# Mutating a nanobody against a recombinase family protein

The target is a recombinase family protein from Eubacteriales, possibly a single domain of it.

Target sequence: MRDKKRCWLYGRVASPDKRALENQMNYLRSFAEKYQLNVVGESQDEASGLTLDRPGLNDFLEAVRQGRADTLLTKDLTRLGRDTMQTAAWITQLNTSGVGVFSVTDLIFWGL

Starting nanobody (VHH) sequence: EVQLVESGGGLVQAGGSLRLSCVASGIDSDERLFAWYRQPPGNERDWVATILEDNTHEADSVKGRFTVSRDNAKNTLYLQMNSLEPEDTATYYCWDFVNSIWGQGTLVTVSS

Here is the predicted structure of the unmutated complex.
Amino acid sequence: MRDKKRCWLYGRVASPDKRALENQMNYLRSFAEKYQLNVVGESQDEASGLTLDRPGLNDFLEAVRQGRADTLLTKDLTRLGRDTMQTAAWITQLNTSGVGVFSVTDLIFWGL
Amino acid sequence: EVQLVESGGGLVQAGGSLRLSCVASGIDSDERLFAWYRQPPGNERDWVATILEDNTHEADSVKGRFTVSRDNAKNTLYLQMNSLEPEDTATYYCWDFVNSIWGQGTLVTVSS
Repeated sequence: MRDKKRCWLYGRVASPDKRALENQMNYLRSFAEKYQLNVVGESQDEASGLTLDRPGLNDFLEAVRQGRADTLLTKDLTRLGRDTMQTAAWITQLNTSGVGVFSVTDLIFWGL
Repeated sequence: EVQLVESGGGLVQAGGSLRLSCVASGIDSDERLFAWYRQPPGNERDWVATILEDNTHEADSVKGRFTVSRDNAKNTLYLQMNSLEPEDTATYYCWDFVNSIWGQGTLVTVSS
């Protein structure tokens, strides 16, 4: 039996914009459905990308700690953060725990 | 059952070229999401390039030198590596993201 990745879908907008956020989440859901990914959860934030300490990301981190999730899907890396070095450091720490990140529109994998 | 087998690695001088192949078997669709990774000796595995259908993206460290492609008639993915540098020395793997299946890898050694 193959062990599919346990994917978590994550979206963020910097300012309140329910339509833009729903569009991001629908994009990720459609992608996951098309490729039959194992989606184990979703979360979203209306928050600045200048820090990575926010409720939706913390929900993902809790799922990781519980062993429920091992891969984060985001539409593009700017959804994670605006500070390139901070975002890369955050991802690197996740990678040491065996957790990967996939930026769907960028086609970029980080970790595994 | 999906299986991936890489080939084409070897010893090459800096400035040279190699083309790696990844033959996929057990795949019923050519709409799969695949990636090339590499693991330098004593280091972590690094993402090199992604192909999703007809769209590709190469890592910044290899952009302009490496090109990923596929031949659907042969169920084969290629990584064309040009202008090779000693820092490109690594075991190269192909990866099927959807099924989370890795090949066994092929060693590329670039000598100065």

All structures and binding effects here come from computation, not experiment. Numbering is sequential along each chain rather than by an antibody scheme. Target residues are labelled as such, and all others belong to the binder.

## The site

The target's Phe102, Leu107, Ile108 and Phe109 form a hydrophobic surface on strands, and its helical Phe31, Lys34 and Tyr35 extend the site. The target's Arg2 to Lys5 make a charged loop.

The binder's CDR2 meets the helix and hydrogen-bonds to the backbone of target Asp106 and Leu107. CDR1, CDR3 and framework Trp47 gather around target Phe109, and CDR3 also reaches the charged loop.

## Trial 1: valine 98 to leucine, serine 100 to glycine

In CDR3, Val98 grazes target Lys4, Tyr35 and Leu37, while Ser100 rests against target Lys5. The variant is predicted to bind more weakly than the starting design. Its placement on the target is uncertain. Glycine may loosen the loop, or leucine may fit poorly.

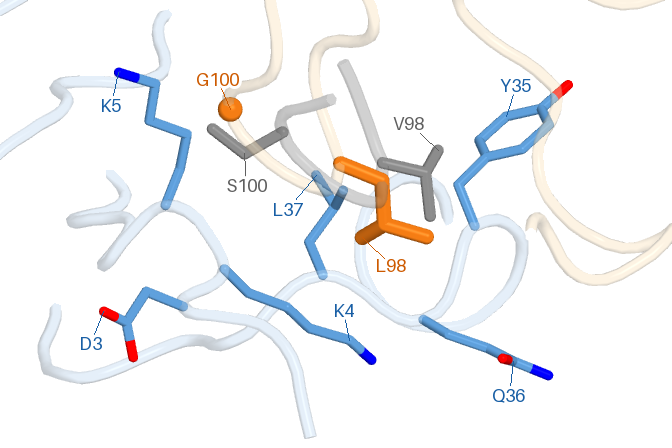
Valine 98 to leucine and serine 100 to glycine, with old side chains gray, new ones orange, and target residues, including Lys4, Lys5 and Tyr35, blue. The close-ups each come from a single predicted structure, whose polar contacts are dashed; the description keeps to bonds found in a majority of the models.

## Trial 2: glutamate 31 to aspartate, leucine 33 to isoleucine, leucine 52 to phenylalanine, tryptophan 95 to phenylalanine

Glu31 brushes target Tyr35, Leu33 and Trp95 both contact target Phe109, and Leu52 sits against target Phe31, Tyr35 and Leu107. The thing to know about this set is that it greatly weakens the predicted interaction. No reliable pose emerges. Each swap keeps its charge or hydrophobicity, which suggests that shape matters too.

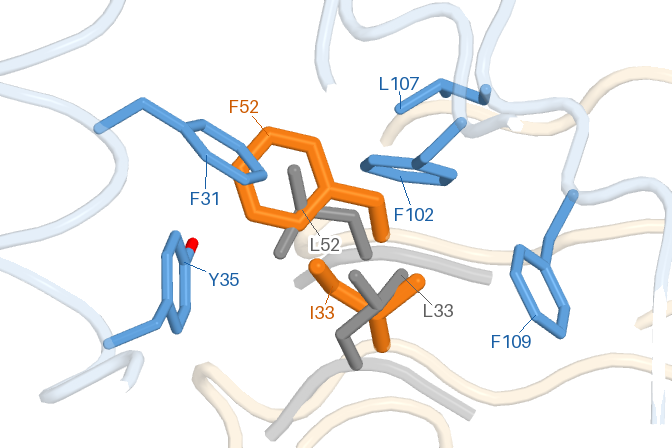
Leucine 52 to phenylalanine and leucine 33 to isoleucine, with target Phe31, Tyr35 and Phe109.

## Trial 3: histidine 57 to arginine, phenylalanine 97 to leucine

His57 hydrogen-bonds to the backbone of target Asp106, and Phe97 lies against target Lys5, Leu37, Thr71 and Phe109. The binder bearing both mutations is predicted to underperform the starting design. Arg57 keeps the hydrogen bond and adds a salt bridge to target Asp106. Leu97 gains target Phe102 but loses target Lys5 and Thr71, while Leu33 and Trp47 leave target Phe109. The lost packing may outweigh the new charge pair.

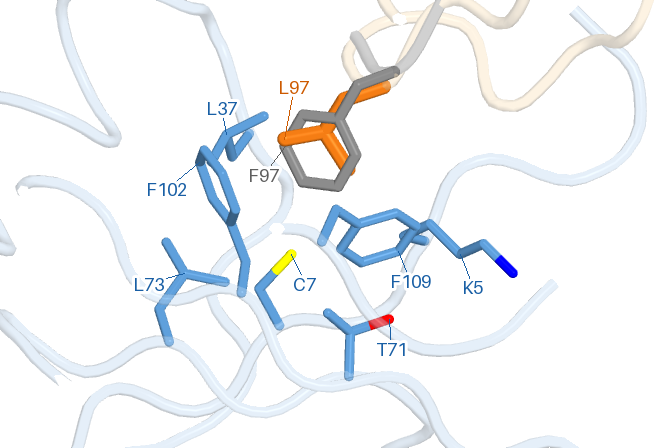
Phenylalanine 97 to leucine, with target Lys5, Leu37, Thr71 and Phe109.

## Trial 4: leucine 33 to serine, threonine 50 to serine, leucine 52 to valine, phenylalanine 97 to tyrosine

Leu33 and Phe97 contact target Phe109, while Thr50 and Leu52 contact target Leu107. These mutations sharply weaken computed binding, and the complex cannot be modelled with confidence. Three side chains shrink and the fourth gains a hydroxyl, so the hydrophobic surface is probably less well covered.

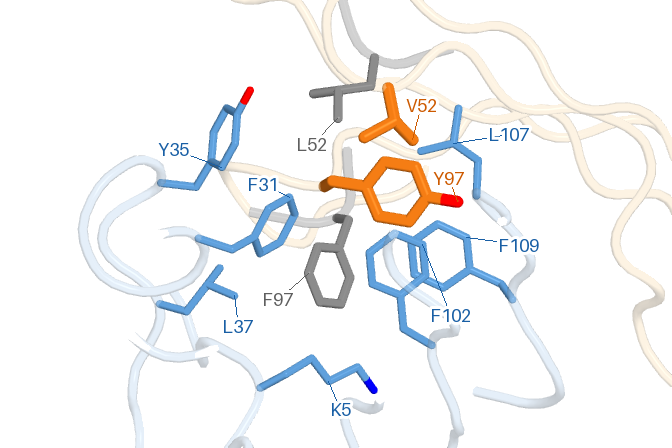
Phenylalanine 97 to tyrosine and leucine 52 to valine, laid onto the earlier pose, with target Phe31, Leu107 and Phe109.

## Trial 5: leucine 33 to phenylalanine, phenylalanine 97 to tyrosine, asparagine 99 to arginine, isoleucine 101 to threonine

Leu33 and Phe97 share target Phe109, whereas Asn99 and Ile101 only skim target Arg2. Carrying these mutations, the nanobody is expected to be a weaker binder than the start. Its pose is unresolved. Larger rings could crowd the interface, or Arg99 could repel the target's positively charged loop.

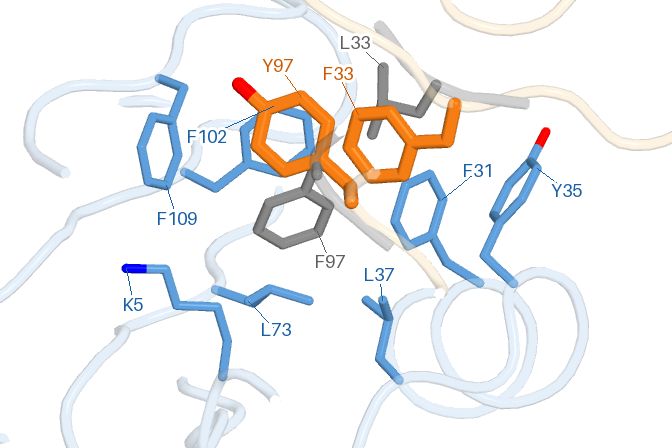
Phenylalanine 97 to tyrosine and leucine 33 to phenylalanine, with target Leu37, Phe102 and Phe109.

## Trial 6: threonine 56 to isoleucine, isoleucine 101 to glutamate

Thr56 lightly touches target Leu107, as Ile101 does target Arg2. Predicted binding with this pair worsens greatly, leaving no dependable pose. Glutamate could in principle pair with arginine, and the faint original contacts do not explain the loss.

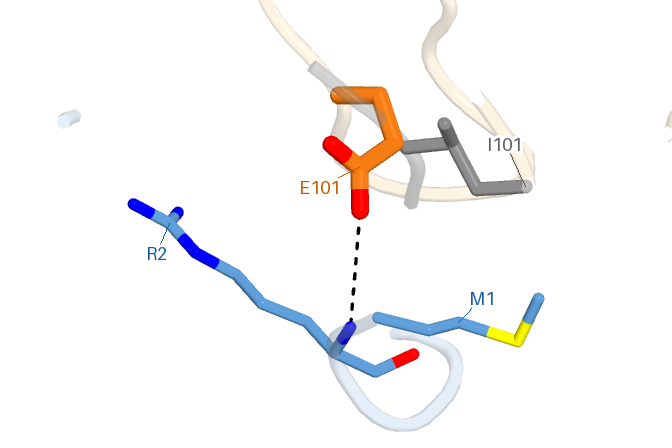
Isoleucine 101 to glutamate, with target Met1 and Arg2.

## Trial 7: alanine 35 to glycine, tryptophan 95 to phenylalanine, phenylalanine 97 to tyrosine, serine 100 to glycine

Ala35, Trp95 and Phe97 all meet target Phe109, and Ser100 meets target Lys5. The variant is expected to bind far more weakly than the start. Its contacts cannot be assigned, but it plausibly thins the packing around target Phe109, and the glycines may add costly flexibility.

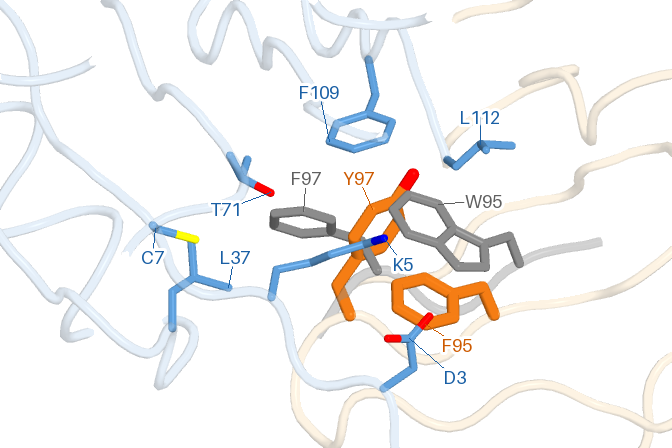
Phenylalanine 97 to tyrosine and tryptophan 95 to phenylalanine, with target Lys5, Phe109 and Leu112.

## Trial 8: glutamate 31 to aspartate, asparagine 55 to aspartate

Glu31 and Asn55 graze target Tyr35 and Leu107, respectively. This pair leaves the predicted interaction essentially alone, and the start remains the best design so far. Both aspartates make the same glancing contacts, suggesting that these edge positions tolerate modest polar swaps.

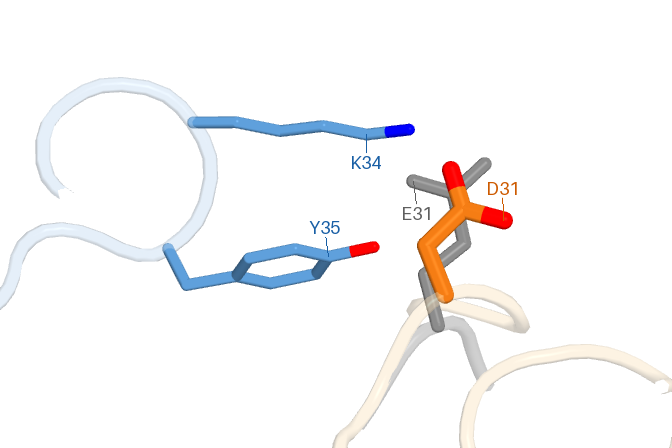
Glutamate 31 to aspartate, with target Lys34 and Tyr35.

## Trial 9: glutamate 31 to lysine, threonine 50 to lysine, leucine 52 to methionine, phenylalanine 97 to alanine

Glu31 and Leu52 border target Tyr35, Thr50 hydrogen-bonds to the backbone of target Leu107, and Phe97 bridges target Leu37 and Phe109. The binder bearing this set badly underperforms the start in the predictions, with no clear placement. Losing the ring and forcing a charge against target Leu107 are both plausible causes.

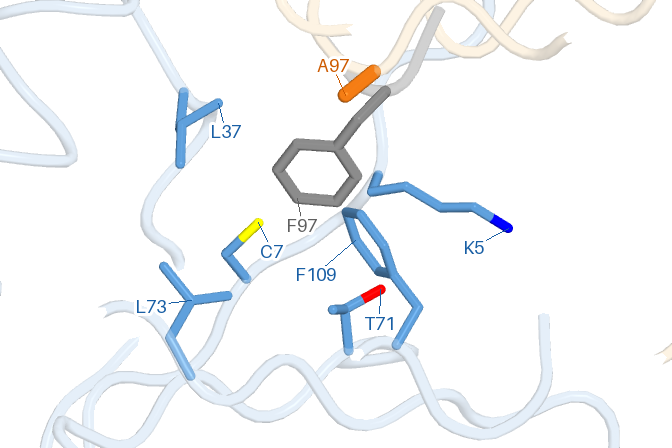
Phenylalanine 97 to alanine, laid onto the earlier pose, with target Leu37, Thr71 and Phe109.

## Trial 10: aspartate 30 to glutamate, arginine 32 to histidine, histidine 57 to asparagine, valine 98 to threonine

Asp30 and Arg32 have no steady target contact. His57 lies along target Asp106 to Ile108, and Val98 skims target Lys4, Tyr35 and Leu37. These mutations strengthen predicted binding, and all four are carried forward.

Asn57 gives up histidine's packing but keeps the bond to target Asp106. Thr98, shaped like valine but bearing a hydroxyl, hydrogen-bonds to the backbone of target Tyr35 and contacts target Gln36. Glu30 and His32 just reach target Tyr35, and Leu33 gains target Phe31. The new bond may help, although no mutation is tested alone.

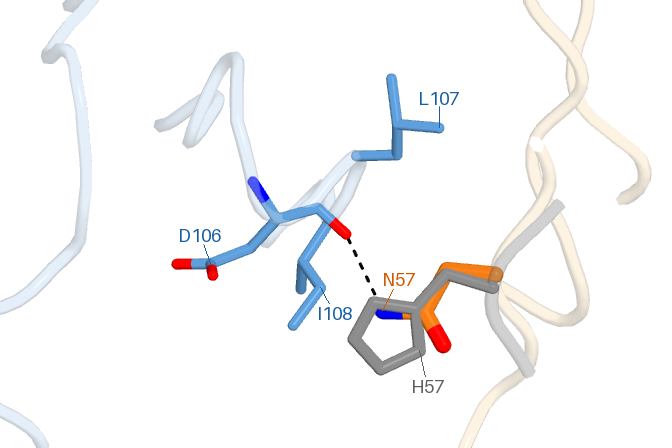
Histidine 57 to asparagine, with target Asp106, Leu107 and Ile108.

## Trial 11: asparagine 55 to threonine

Asn55 makes only slight contact with target Leu107. Carrying threonine, the nanobody is predicted to be a weaker binder than the best design so far. Thr55 actually packs more fully against that leucine, so the contacts do not explain the decline.

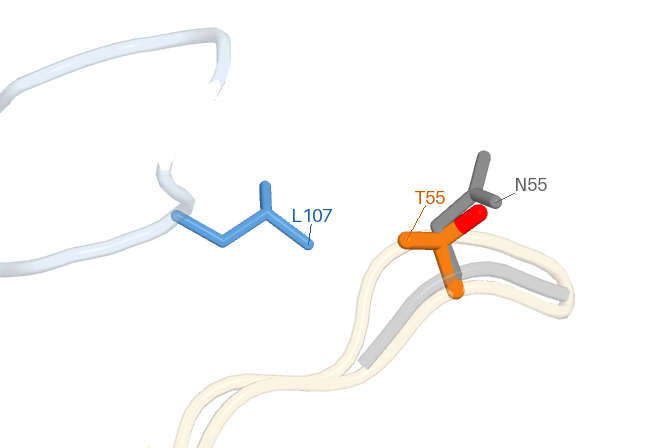
Asparagine 55 to threonine, with target Leu107.

## Trial 12: asparagine 55 to methionine, serine 100 to asparagine

Asn55 grazes target Leu107, and Ser100 now rests on target Lys4. Computed binding with this pair improves greatly, and both mutations are kept.

Asn100 hydrogen-bonds to the backbone of target Asp3 and lies against target Lys4 and Lys5, while Met55 only brushes target Tyr35 and Leu107. Glu31 and Glu53 settle against target Tyr35, though Thr98 loses its hydrogen bond and packing. Asparagine's longer reach may anchor the charged loop, but its share of the gain cannot be separated from methionine's.

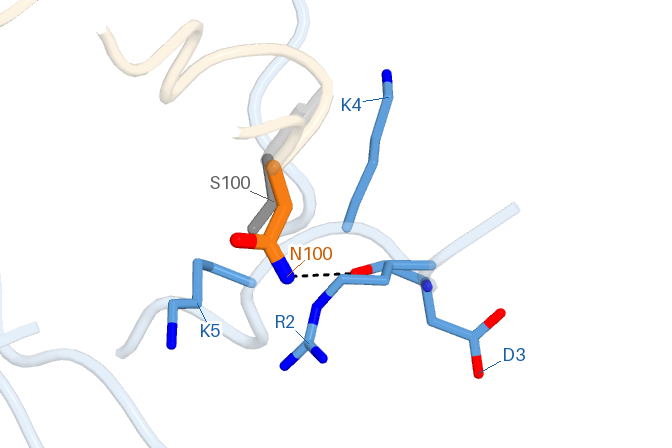
Serine 100 to asparagine, with target Arg2, Asp3, Lys4 and Lys5.

## Trial 13: threonine 50 to valine, leucine 52 to phenylalanine

Thr50 bonds to the backbone of target Leu107, and Leu52 fits against target Phe31, Tyr35 and Leu107. The variant is expected to bind far more weakly than the best design so far. Valine lacks the hydroxyl and loses the bond. Phe52 keeps leucine's partners, but Leu33 and Ala35 leave target Phe109, and Tyr37 loses its bond to target Gly111. The missing anchor, the bulkier ring or both may shift the binder.

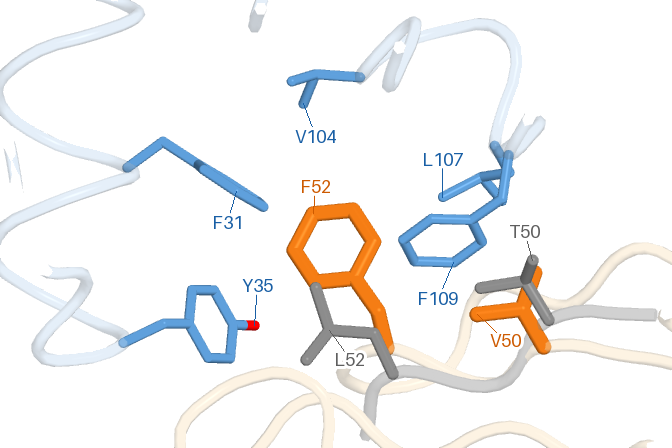
Leucine 52 to phenylalanine and threonine 50 to valine, with target Phe31, Tyr35 and Leu107.

## Trial 14: alanine 35 to isoleucine, leucine 52 to tyrosine, threonine 98 to valine, asparagine 100 to tryptophan

Ala35 touches target Phe109, Leu52 and, faintly, Thr98 touch target Tyr35, and Asn100 bonds to target Asp3. The point to note is that this set severely weakens the modelled interaction. No trustworthy pose results. Three side chains grow considerably, so crowding is a reasonable guess.

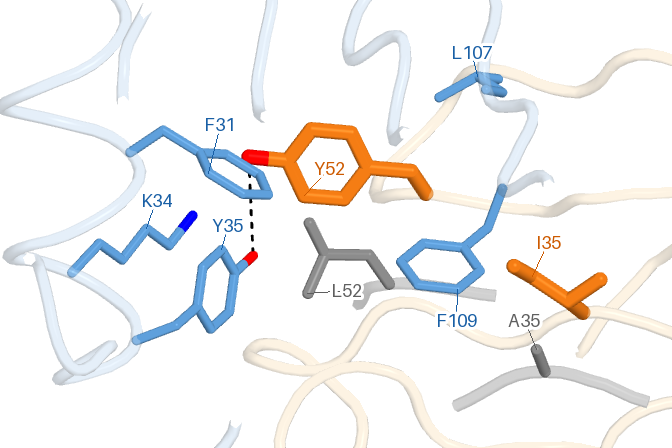
Leucine 52 to tyrosine and alanine 35 to isoleucine, with target Phe31, Tyr35 and Phe109.

## Trial 15: phenylalanine 97 to proline

Phe97 now contacts target Lys5, Cys7, Leu37, Thr71 and Phe109. The binder bearing proline is predicted to underperform the best design so far. Pro97 retains only target Phe109, probably because its small ring cannot span the patch that phenylalanine covers.

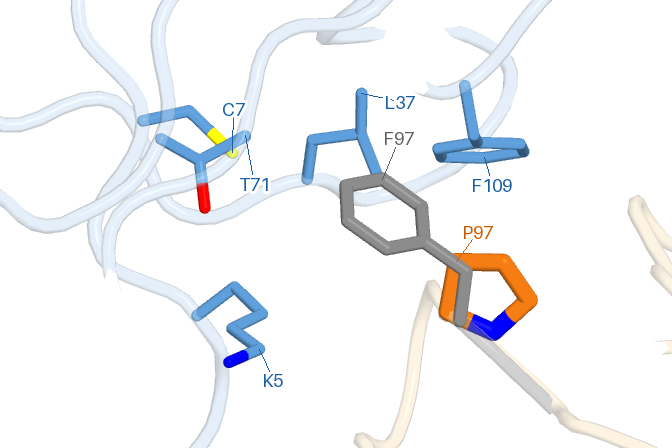
Phenylalanine 97 to proline, with target Cys7, Leu37, Thr71 and Phe109.

## Trial 16: leucine 33 to proline

In CDR1, Leu33 lies against target Phe31, Phe102 and Phe109. Proline strengthens predicted binding and is carried forward.

Pro33 trades those partners for target Tyr35. Phe97 gains target Phe102, and Thr98 recovers its bond to target Tyr35 and its contact with target Gln36, although Glu31 and Trp95 each lose some packing. Proline may stiffen CDR1 while leaving CDR3 room to settle.

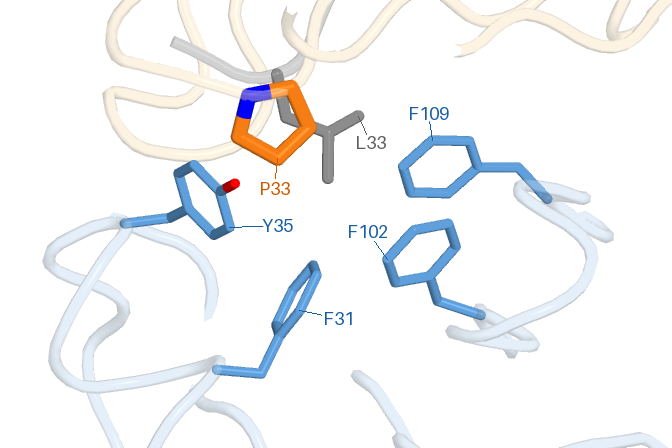
Leucine 33 to proline, with target Phe31, Tyr35, Phe102 and Phe109.

## Trial 17: asparagine 100 to leucine

Asn100 bonds to the backbone of target Asp3 amid target Arg2, Lys4 and Lys5. Carrying leucine, the nanobody is expected to be a much weaker binder than the best design so far, and its pose is uncertain. Leucine is similar in size but its side chain cannot hydrogen-bond, which suggests that the polar amide matters here.

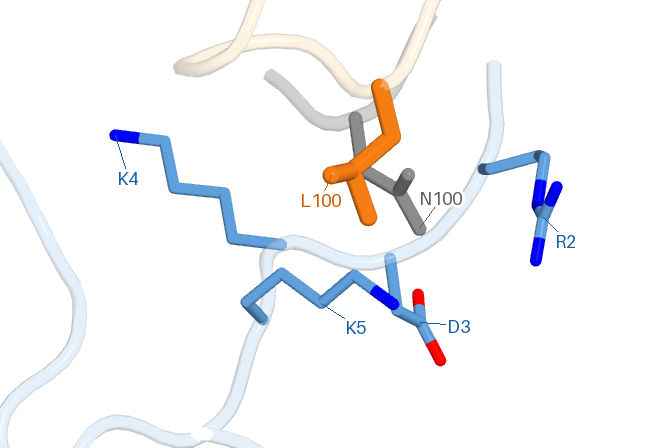
Asparagine 100 to leucine, with target Arg2, Asp3, Lys4 and Lys5.

## Trial 18: phenylalanine 97 to arginine

Phe97 sits among target Lys5, Cys7, Leu37, Thr71, Phe102 and Phe109. Modelled binding with arginine worsens sharply, and no convincing complex forms. Burying a positive charge in a largely nonpolar patch, beside a target lysine, is probably costly.

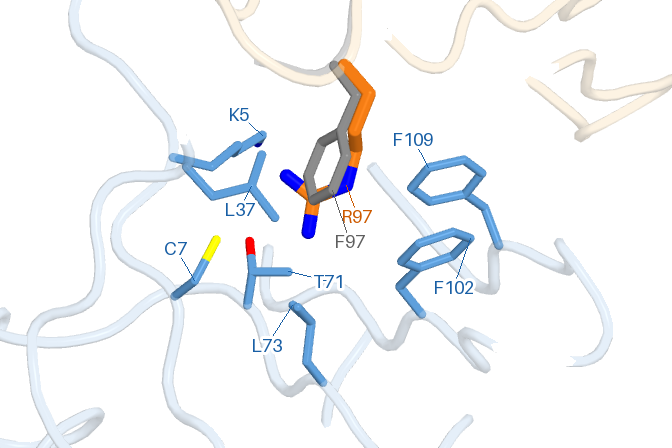
Phenylalanine 97 to arginine, laid onto the earlier pose, with target Lys5, Leu37, Phe102 and Phe109.

## Trial 19: histidine 32 to glutamine

His32 skims target Tyr35 and Gln36. The glutamine variant is predicted to bind more weakly than the best design so far. Gln32 brushes only target Tyr35, while Glu53 loses its packing on that tyrosine and Phe97 loses target Cys7. Histidine may therefore act indirectly, by supporting the neighbouring loops.

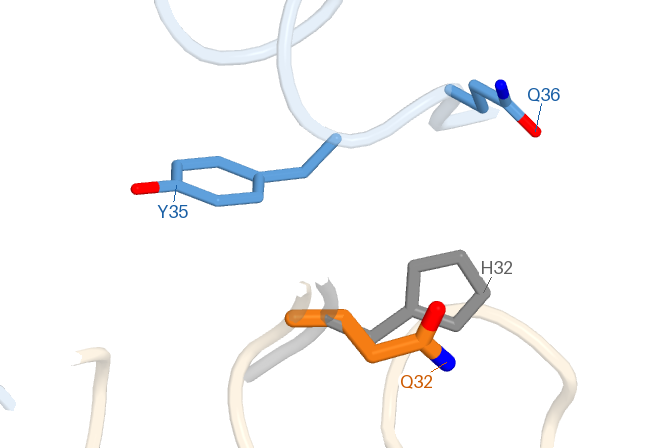
Histidine 32 to glutamine, with target Tyr35 and Gln36.

## The final design

The best design overall comes from trial 16: EVQLVESGGGLVQAGGSLRLSCVASGIDSEEHPFAWYRQPPGNERDWVATILEDMTNEADSVKGRFTVSRDNAKNTLYLQMNSLEPEDTATYYCWDFTNNIWGQGTLVTVSS

It carries Glu30, His32, Pro33, Met55, Asn57, Thr98 and Asn100. Its predicted binding is far stronger than the start's, and its interface is modelled with confidence.

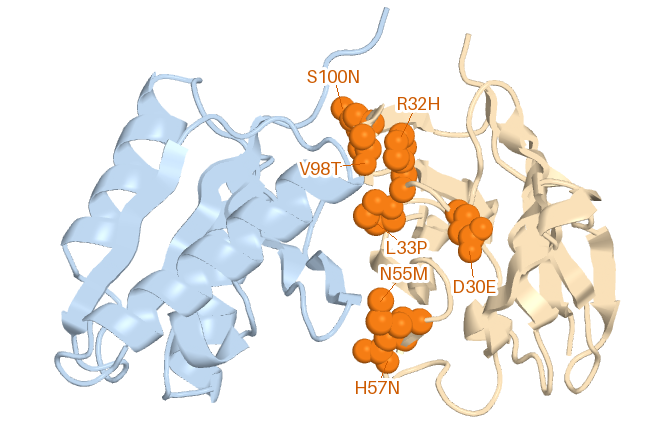
The final complex, with the target pale blue, the binder pale orange and side chains that differ from the start as orange spheres.

## What this target wants from a binder

The predictions favor a closely fitted hydrophobic core, with Ala35, Trp47, Trp95 and Phe97 around target Phe109, and Leu52 against target Phe31, Tyr35 and Leu107. Phe97 has the most direct support, since both single replacements lower predicted binding. Every variant that changes Ala35, Thr50, Leu52 or Trp95 also fares worse, but always with several mutations at once. Proline is preferred to leucine at position 33, and histidine to glutamine at 32.

Around this core, the predictions favor polar side chains that hydrogen-bond to the target's backbone: Tyr37, Thr50, Asn57, Thr98 and, at the charged loop, Asn100. Glu53 supplies a salt bridge to target Lys34.

They argue against shrinking or charging position 97, putting a hydrophobic residue at 100, and reshaping several core side chains together. An added contact is no guarantee of better predicted binding, particularly when packing around target Phe109 is lost in exchange.